Mutating a minibinder against a DUF1871 protein

The target is a DUF1871 domain-containing protein from Bacilli.

Target sequence: MNQMDNIEMNQKCVHLLEQWDPFSYGTDSYSTETADVVAALQNIDDPTTLAKVIQRVYEYSFEQWIPFEQCVAIAYKLIAVKFEAKCII

Starting binder, 65 residues: PPPLSFTEETELRRKIKRMAFRIIRVFKSGDGEEAARLLRELLREFRDQRELVVELLEEVIEKVQ

Co-folded model of the target and the binder:
Amino acid sequence: MNQMDNIEMNQKCVHLLEQWDPFSYGTDSYSTETADVVAALQNIDDPTTLAKVIQRVYEYSFEQWIPFEQCVAIAYKLIAVKFEAKCII
Amino acid sequence: PPPLSFTEETELRRKIKRMAFRIIRVFKSGDGEEAARLLRELLREFRDQRELVVELLEEVIEKVQ
């Protein structure tokens, strides 16, 4: 049950991050970064903390800072998916 | 399935791609002299991974507008 919920949560979060495409490089350009963010999401419930992680992960890969408010916006979407997965039986 | 040292290979690719994005952005901004300097630096630093450098540069060229 929990293993199935985590797999579905991860797939939804990967899809959200791929579609986000913050640099307009195409949705296939972020496989490493989406994996890193989803891994961090496992242990982060605070959207501001997750936003800082997102910003740093993408800057490390692309040498370009995403405005923090954009990182906060996507962080809230990811936390919402995580909360929804915890409530599924 | 090909074996991977995931962490080491991922970090190597990230370092090369990071520089490649910088080079191509600088080139497309019109500063060809700086882009050439950065390219020489990339090729010197990663001389043992020349085929990977070319692969990643080609990928980045397609992505940067």

All structures and binding outcomes here are predictions from a modelled interface, not measurements.

1. It seems that T10H+R14K bound the target far more strongly in the model than the starting design, which had no reliable docked position. On the binder's first helix, H10 now rested against target T32 and hydrogen-bonded to D36. K14, one turn along, lay against target T32, D36 and Y60 and formed a salt bridge with D36. Pairing that carboxylate with a hydrogen-bonding ring and a positive charge plausibly anchored the helix, though neither mutation was tested alone. Both were kept.

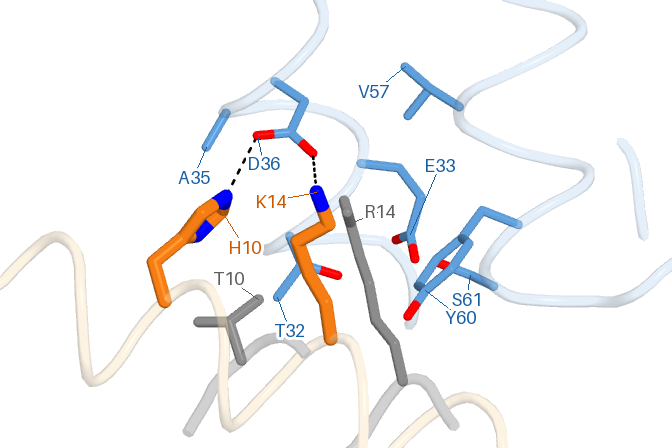
T10H+R14K near target T32, D36 and Y60, with old side chains in gray, new ones in orange and target residues in blue. The close-ups each come from a single predicted structure, whose polar contacts are dashed; the text counts only contacts that most of the models share.

2. The R22H+K63N change was predicted to hurt binding badly and was dropped. Binder H22 still touched and hydrogen-bonded to target E63, but the arginine's salt bridge was gone. On the binder's third helix, N63 retained the lysine's contact with target Y25 and hydrogen bond to S29, while losing the salt bridge to D28. Binder R18 also stopped resting against target E63. Hydrogen bonds alone were apparently a poor substitute for charge pairs.

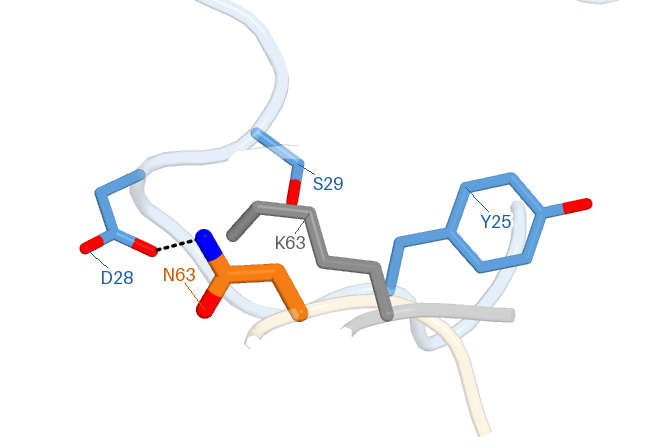
K63N beside target Y25, D28 and S29.

3. Summary for R22S: a large predicted setback, so R22 stayed. The arginine had reached from the binder's first helix to form a salt bridge with target E63, and with serine there the model could not place the binder reliably. Serine is short and uncharged, so losing that bridge is the likely explanation.

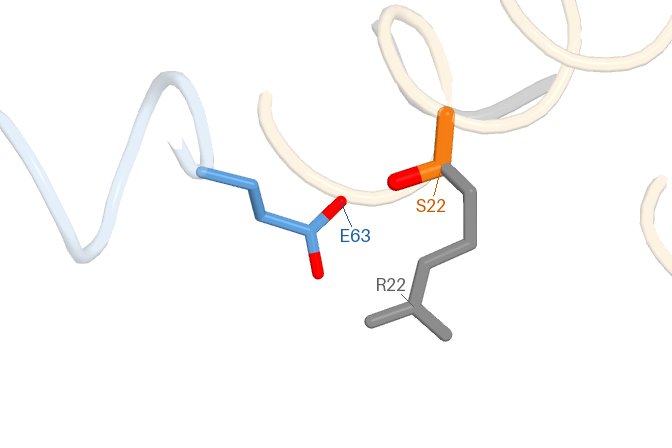
R22S near target E63, overlaid on the earlier design's pose.

4. The K17T+K63E candidate appeared to bind far more weakly in the model than the best design so far and was discarded. No dependable pose remained. Binder K17 had formed a salt bridge with target E33, hydrogen-bonded to the S29 backbone and leaned on F62, a reach that threonine probably cannot match. Glutamate at binder position 63 would also put a negative charge near target D28. Either could have been responsible.

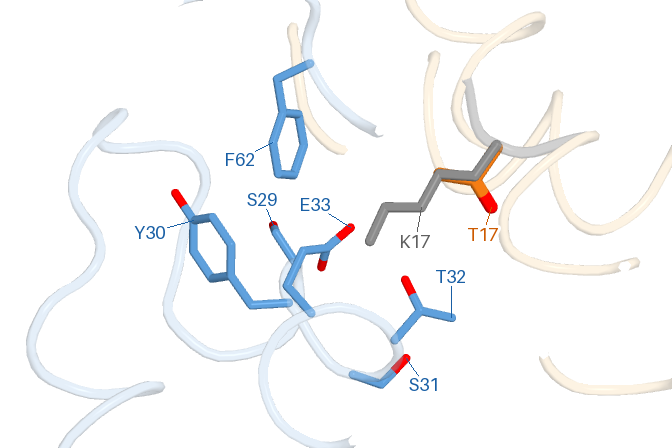
K17T near target S29, E33 and F62, overlaid on the earlier design's pose.

5. The L56A+E59D change helped predicted binding, and both mutations were carried forward. These positions are on the binder's third helix, and neither made lasting contact with the target before or after. The contacts do not explain the gain, although smaller side chains might have altered how the helix sat.

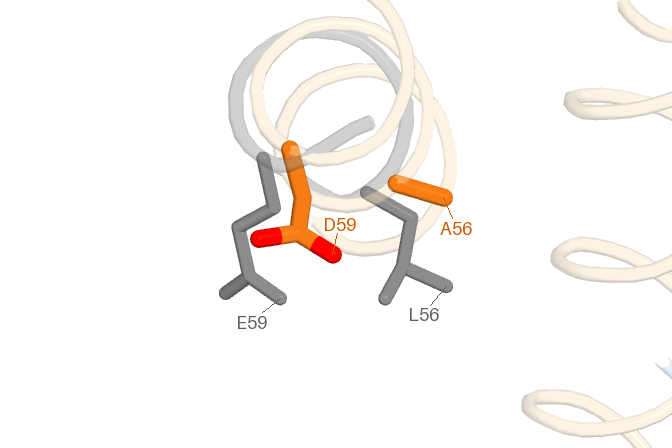
L56A+E59D, with no target residue close enough to draw.

6. Summary for R18Y+R25Y: a major setback in predicted binding, and neither was kept. On the first helix, binder R18 had lain against target Y60 and E63, hydrogen-bonding to the Y60 backbone and forming a salt bridge with E63. Binder R25 had hydrogen-bonded to the backbone of target F62. The double tyrosine had no trustworthy pose, perhaps because stiff, neutral rings cannot stand in for flexible, charged side chains here.

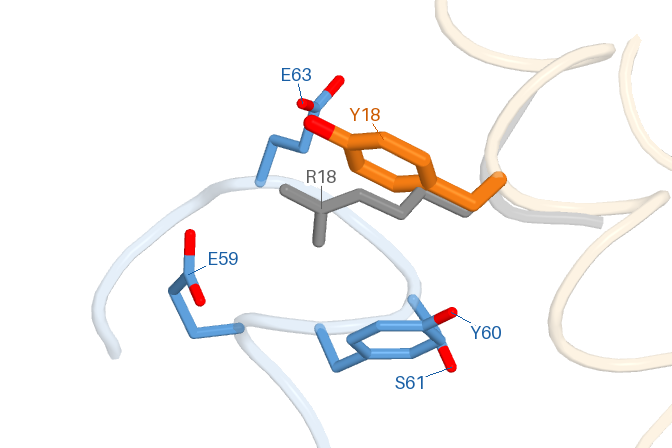
R18Y near target Y60 and E63, overlaid on the earlier design's pose.

7. It seems that R13E+K17R had much lower predicted affinity than the best design so far, so it was set aside. Binder R13 had only grazed target T32, and E13 sat more closely against it. However, binder K17 had hydrogen-bonded to target T32 and the S29 backbone, paired with E33 and leaned on F62, whereas R17 merely brushed S29 and F62. That loss may explain the result, as may the new negative charge on a helix facing an acidic surface.

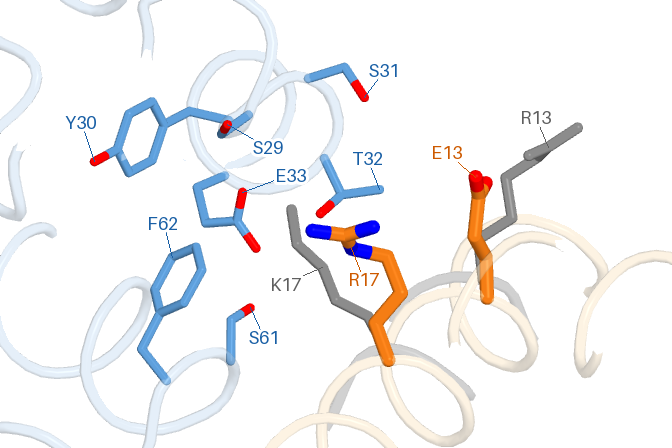
R13E+K17R near target S29, T32, E33 and F62.

8. The R25V change sharply hurt predicted binding and was rejected. Binder R25 had donated a hydrogen bond to the backbone of target F62, and the valine version did not dock convincingly. Valine has neither the length nor a side-chain donor, which suggests that this polar contact mattered.

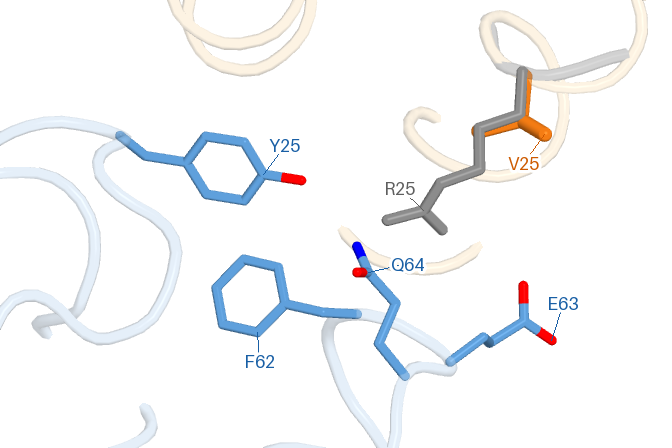
R25V near target F62 and E63, overlaid on the earlier design's pose.

9. Summary for K17M+R22W+K63R: a large computed setback, and none was retained. The model found no reliable arrangement. Methionine removed the binder charge that had paired with target E33, and tryptophan removed the one paired with target E63. Arginine kept the charge facing target D28 but changed its shape. The effects cannot be separated, though the uncharged replacements are plausible suspects.

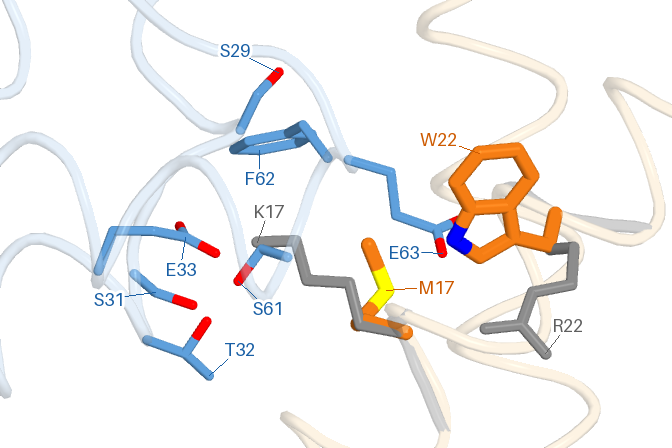
K17M+R22W near target E33, F62 and E63, overlaid on the earlier design's pose.

10. The K15D candidate seemed to bind about as strongly in the model as the best design so far. On the first helix, binder K15 had just skimmed target Y60, while D15 hydrogen-bonded to it. The new bond brought no net benefit, and the tolerated charge reversal suggests a position at the edge of the interface. K15 stayed.

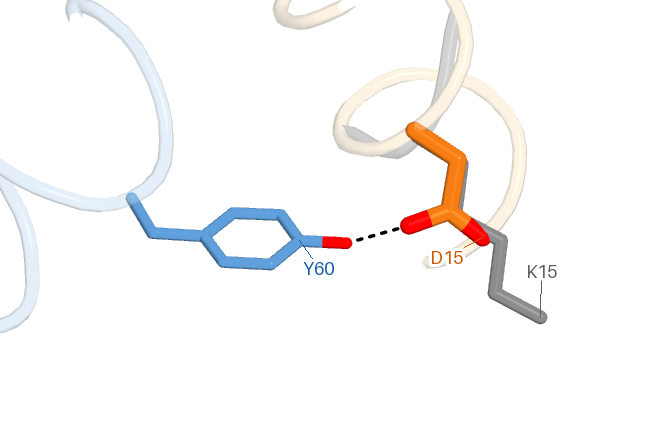
K15D beside target Y60.

11. The K14R+K17R change was predicted to hurt binding severely and was not adopted. The binder's lysines had formed salt bridges with target D36 and E33, respectively, on either side of T32. With arginines, no convincing pose emerged. Since charge was preserved, the likelier problem was fitting a broad, flat guanidinium group where a compact amine had been, at one position or both.

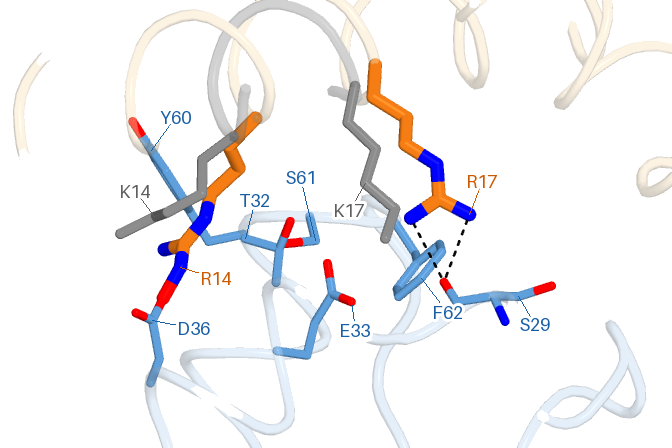
K14R+K17R near target T32, E33, D36 and Y60.

12. Summary for R25W: a steep predicted setback, leaving R25 in place. The binder's hydrogen bond to the backbone of target F62 gave way to an unresolved pose. Tryptophan is large and has a donor of its own, but its rigid ring probably could not present it as arginine did. Like small valine, it did not supply a long, flexible arm with a charged tip.

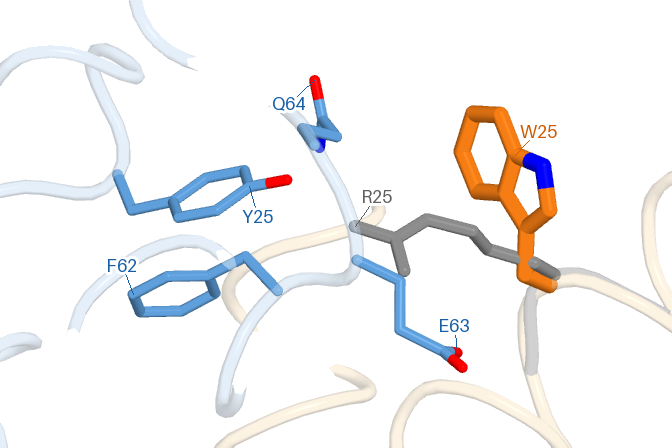
R25W near target Y25, F62 and E63, overlaid on the earlier design's pose.

13. It seems that H10Y+K14R+R47P bound far less strongly in the model than the best design so far, and it was discarded. The binder could not be placed with confidence. The first two mutations replaced the residues that had engaged target T32 and D36 with bulkier ones, which may have crowded the site. Binder R47 lay in a loop without persistent target contact, but proline could have altered that loop, so the cause remains open.

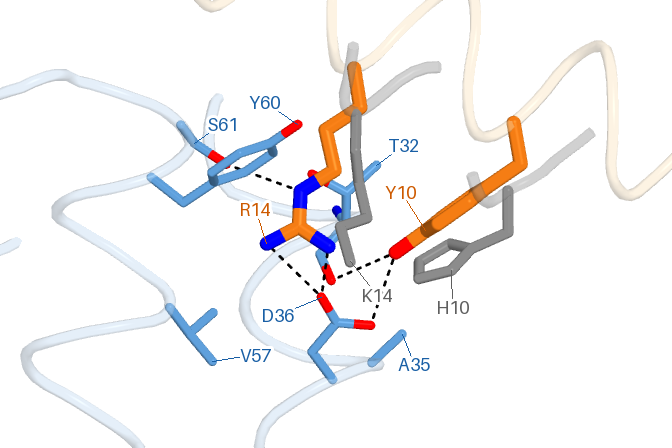
H10Y+K14R near target T32, D36 and Y60.

14. The R22A change greatly hurt predicted binding, so the arginine was kept. Binder A22 made no sustained contact with the target, and the salt bridge to target E63 disappeared. Alanine suits helices well, so this result, together with R22S, points to the missing charge and reach more than to a disturbed helix.

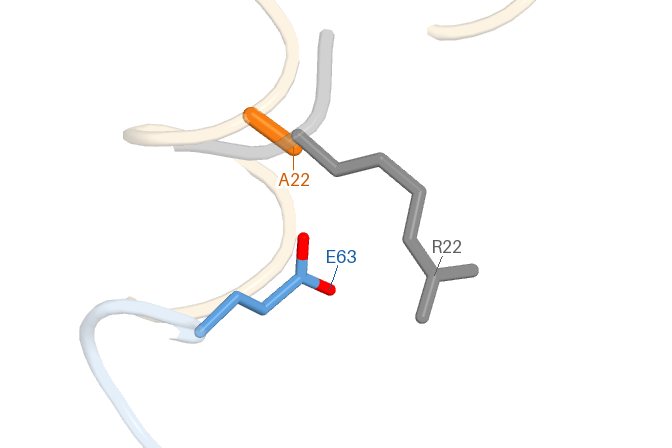
R22A near target E63.

15. Summary for R25K+K63L: a large setback in the predictions, and both were dropped. Binder K25 only brushed target F62 and E63, without the arginine's backbone hydrogen bond. Binder L63 still lay against target Y25 but lost the salt bridge to D28 and the hydrogen bond to S29. Binder K17 also lost its hydrogen bond to target T32. Keeping just the charge at one position and just the nonpolar contact at the other was apparently not enough.

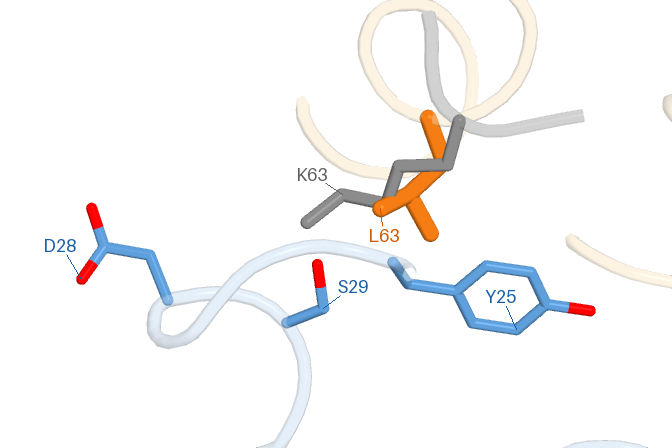
K63L beside target Y25, D28 and S29.

16. The L12V candidate appeared to bind more strongly in the model than the best design so far, and it took over that place. Position 12 is on the binder's first helix, but neither leucine nor valine touched the target consistently. Any benefit was presumably indirect, since the contacts offer no explanation.

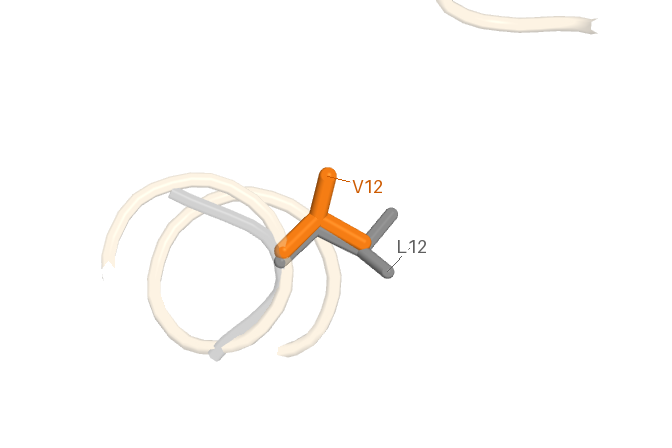
L12V, with no target residue close enough to draw.

17. The M19L change was neutral for predicted binding, and M19 was retained. Neither side chain at this first-helix position of the binder made regular contact with the target. Exchanging similarly sized hydrophobic residues outside the interface would be expected to do little.

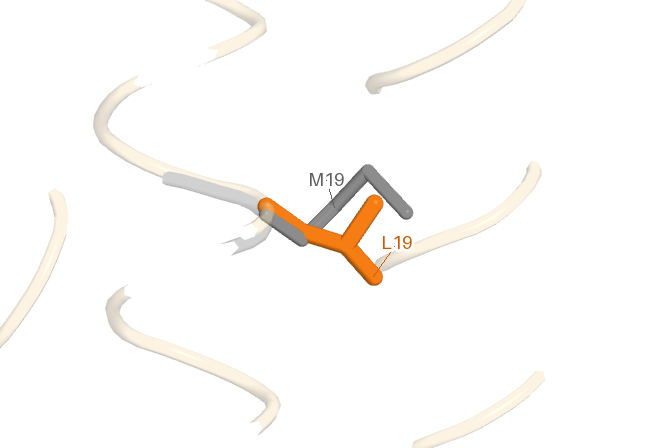
M19L, with no target residue close enough to draw.

18. Summary for P1N+S5N+A20S: a predicted improvement, and all three were carried forward. Binder positions 1 and 5 lie in the N-terminal loop, and position 20 is on the first helix. None held a contact with the target before or after, so the gain is unexplained and cannot be assigned to any one mutation.

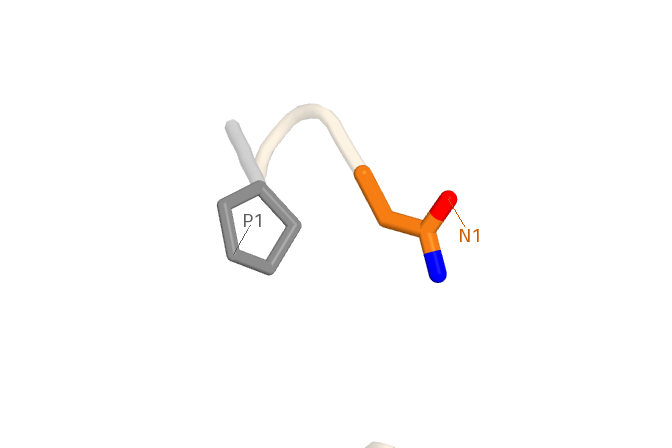
P1N, with no target residue close enough to draw.

19. It seems that K17R had far weaker predicted binding than the best design so far, so K17 stayed. Binder R17 preserved the salt bridge with target E33 and the hydrogen bond to the S29 backbone, but it only rested against T32, where lysine had made a hydrogen bond. Tested alone, this conservative swap suggests that the site depends on the geometry of lysine's amine as well as its charge.

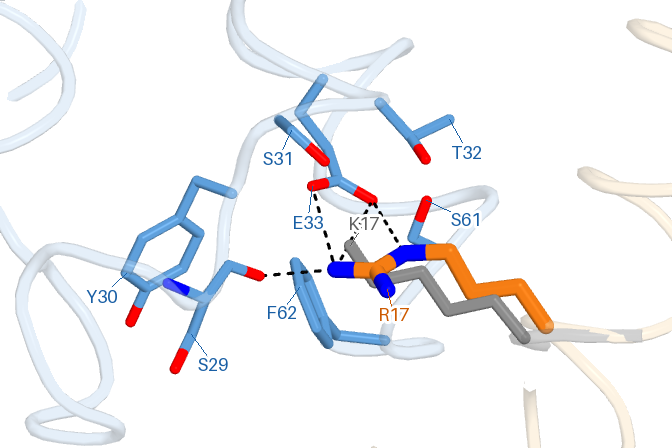
K17R near target S29, T32 and E33.

The best design overall was candidate 18, carrying P1N+S5N+T10H+L12V+R14K+A20S+L56A+E59D. It was predicted to bind far more strongly than the start, with a confidently modelled interface.

Final sequence: NPPLNFTEEHEVRKKIKRMSFRIIRVFKSGDGEEAARLLRELLREFRDQRELVVEALEDVIEKVQ

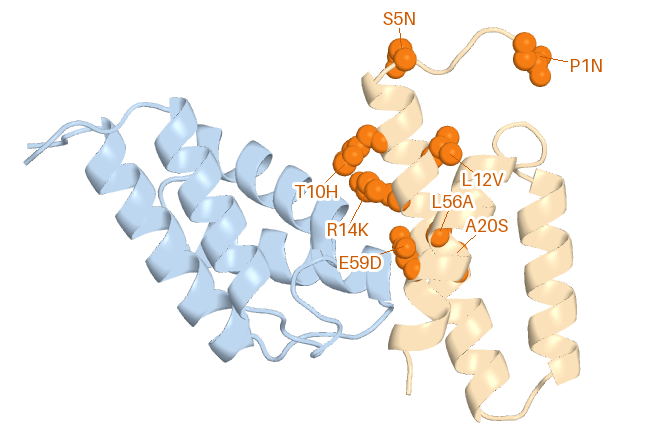
The final complex, with the target in pale blue, the binder in pale orange and side chains that differ from the start as orange spheres.

For this target, the predictions favor a helix that presents precisely shaped positive side chains to an acidic surface. At one end, binder H10 and K14 engaged target T32 and D36, with K14 also lying against Y60. Binder position 17 favored lysine, which paired with target E33 and hydrogen-bonded to T32 and the S29 backbone.

Farther along, the predictions favor arginines. Binder R18, R22 and R25 all formed salt bridges with target E63 in the final model, R25 having earlier bonded to the F62 backbone. Binder F21, never mutated, supplied an aromatic contact with target Y25 and F62. From the third helix, binder K63 lay along target Y25, hydrogen-bonded to S29 and paired with D28. The evidence is firmest for binder positions 17, 22 and 25, because 10, 14, 18 and 63 only changed alongside others.

The predictions argue against neutralizing or reversing these charges, substituting short or aromatic side chains for them, or treating lysine and arginine as interchangeable. They leave more freedom outside the interface, where several mutations brought computed gains that the contacts did not explain.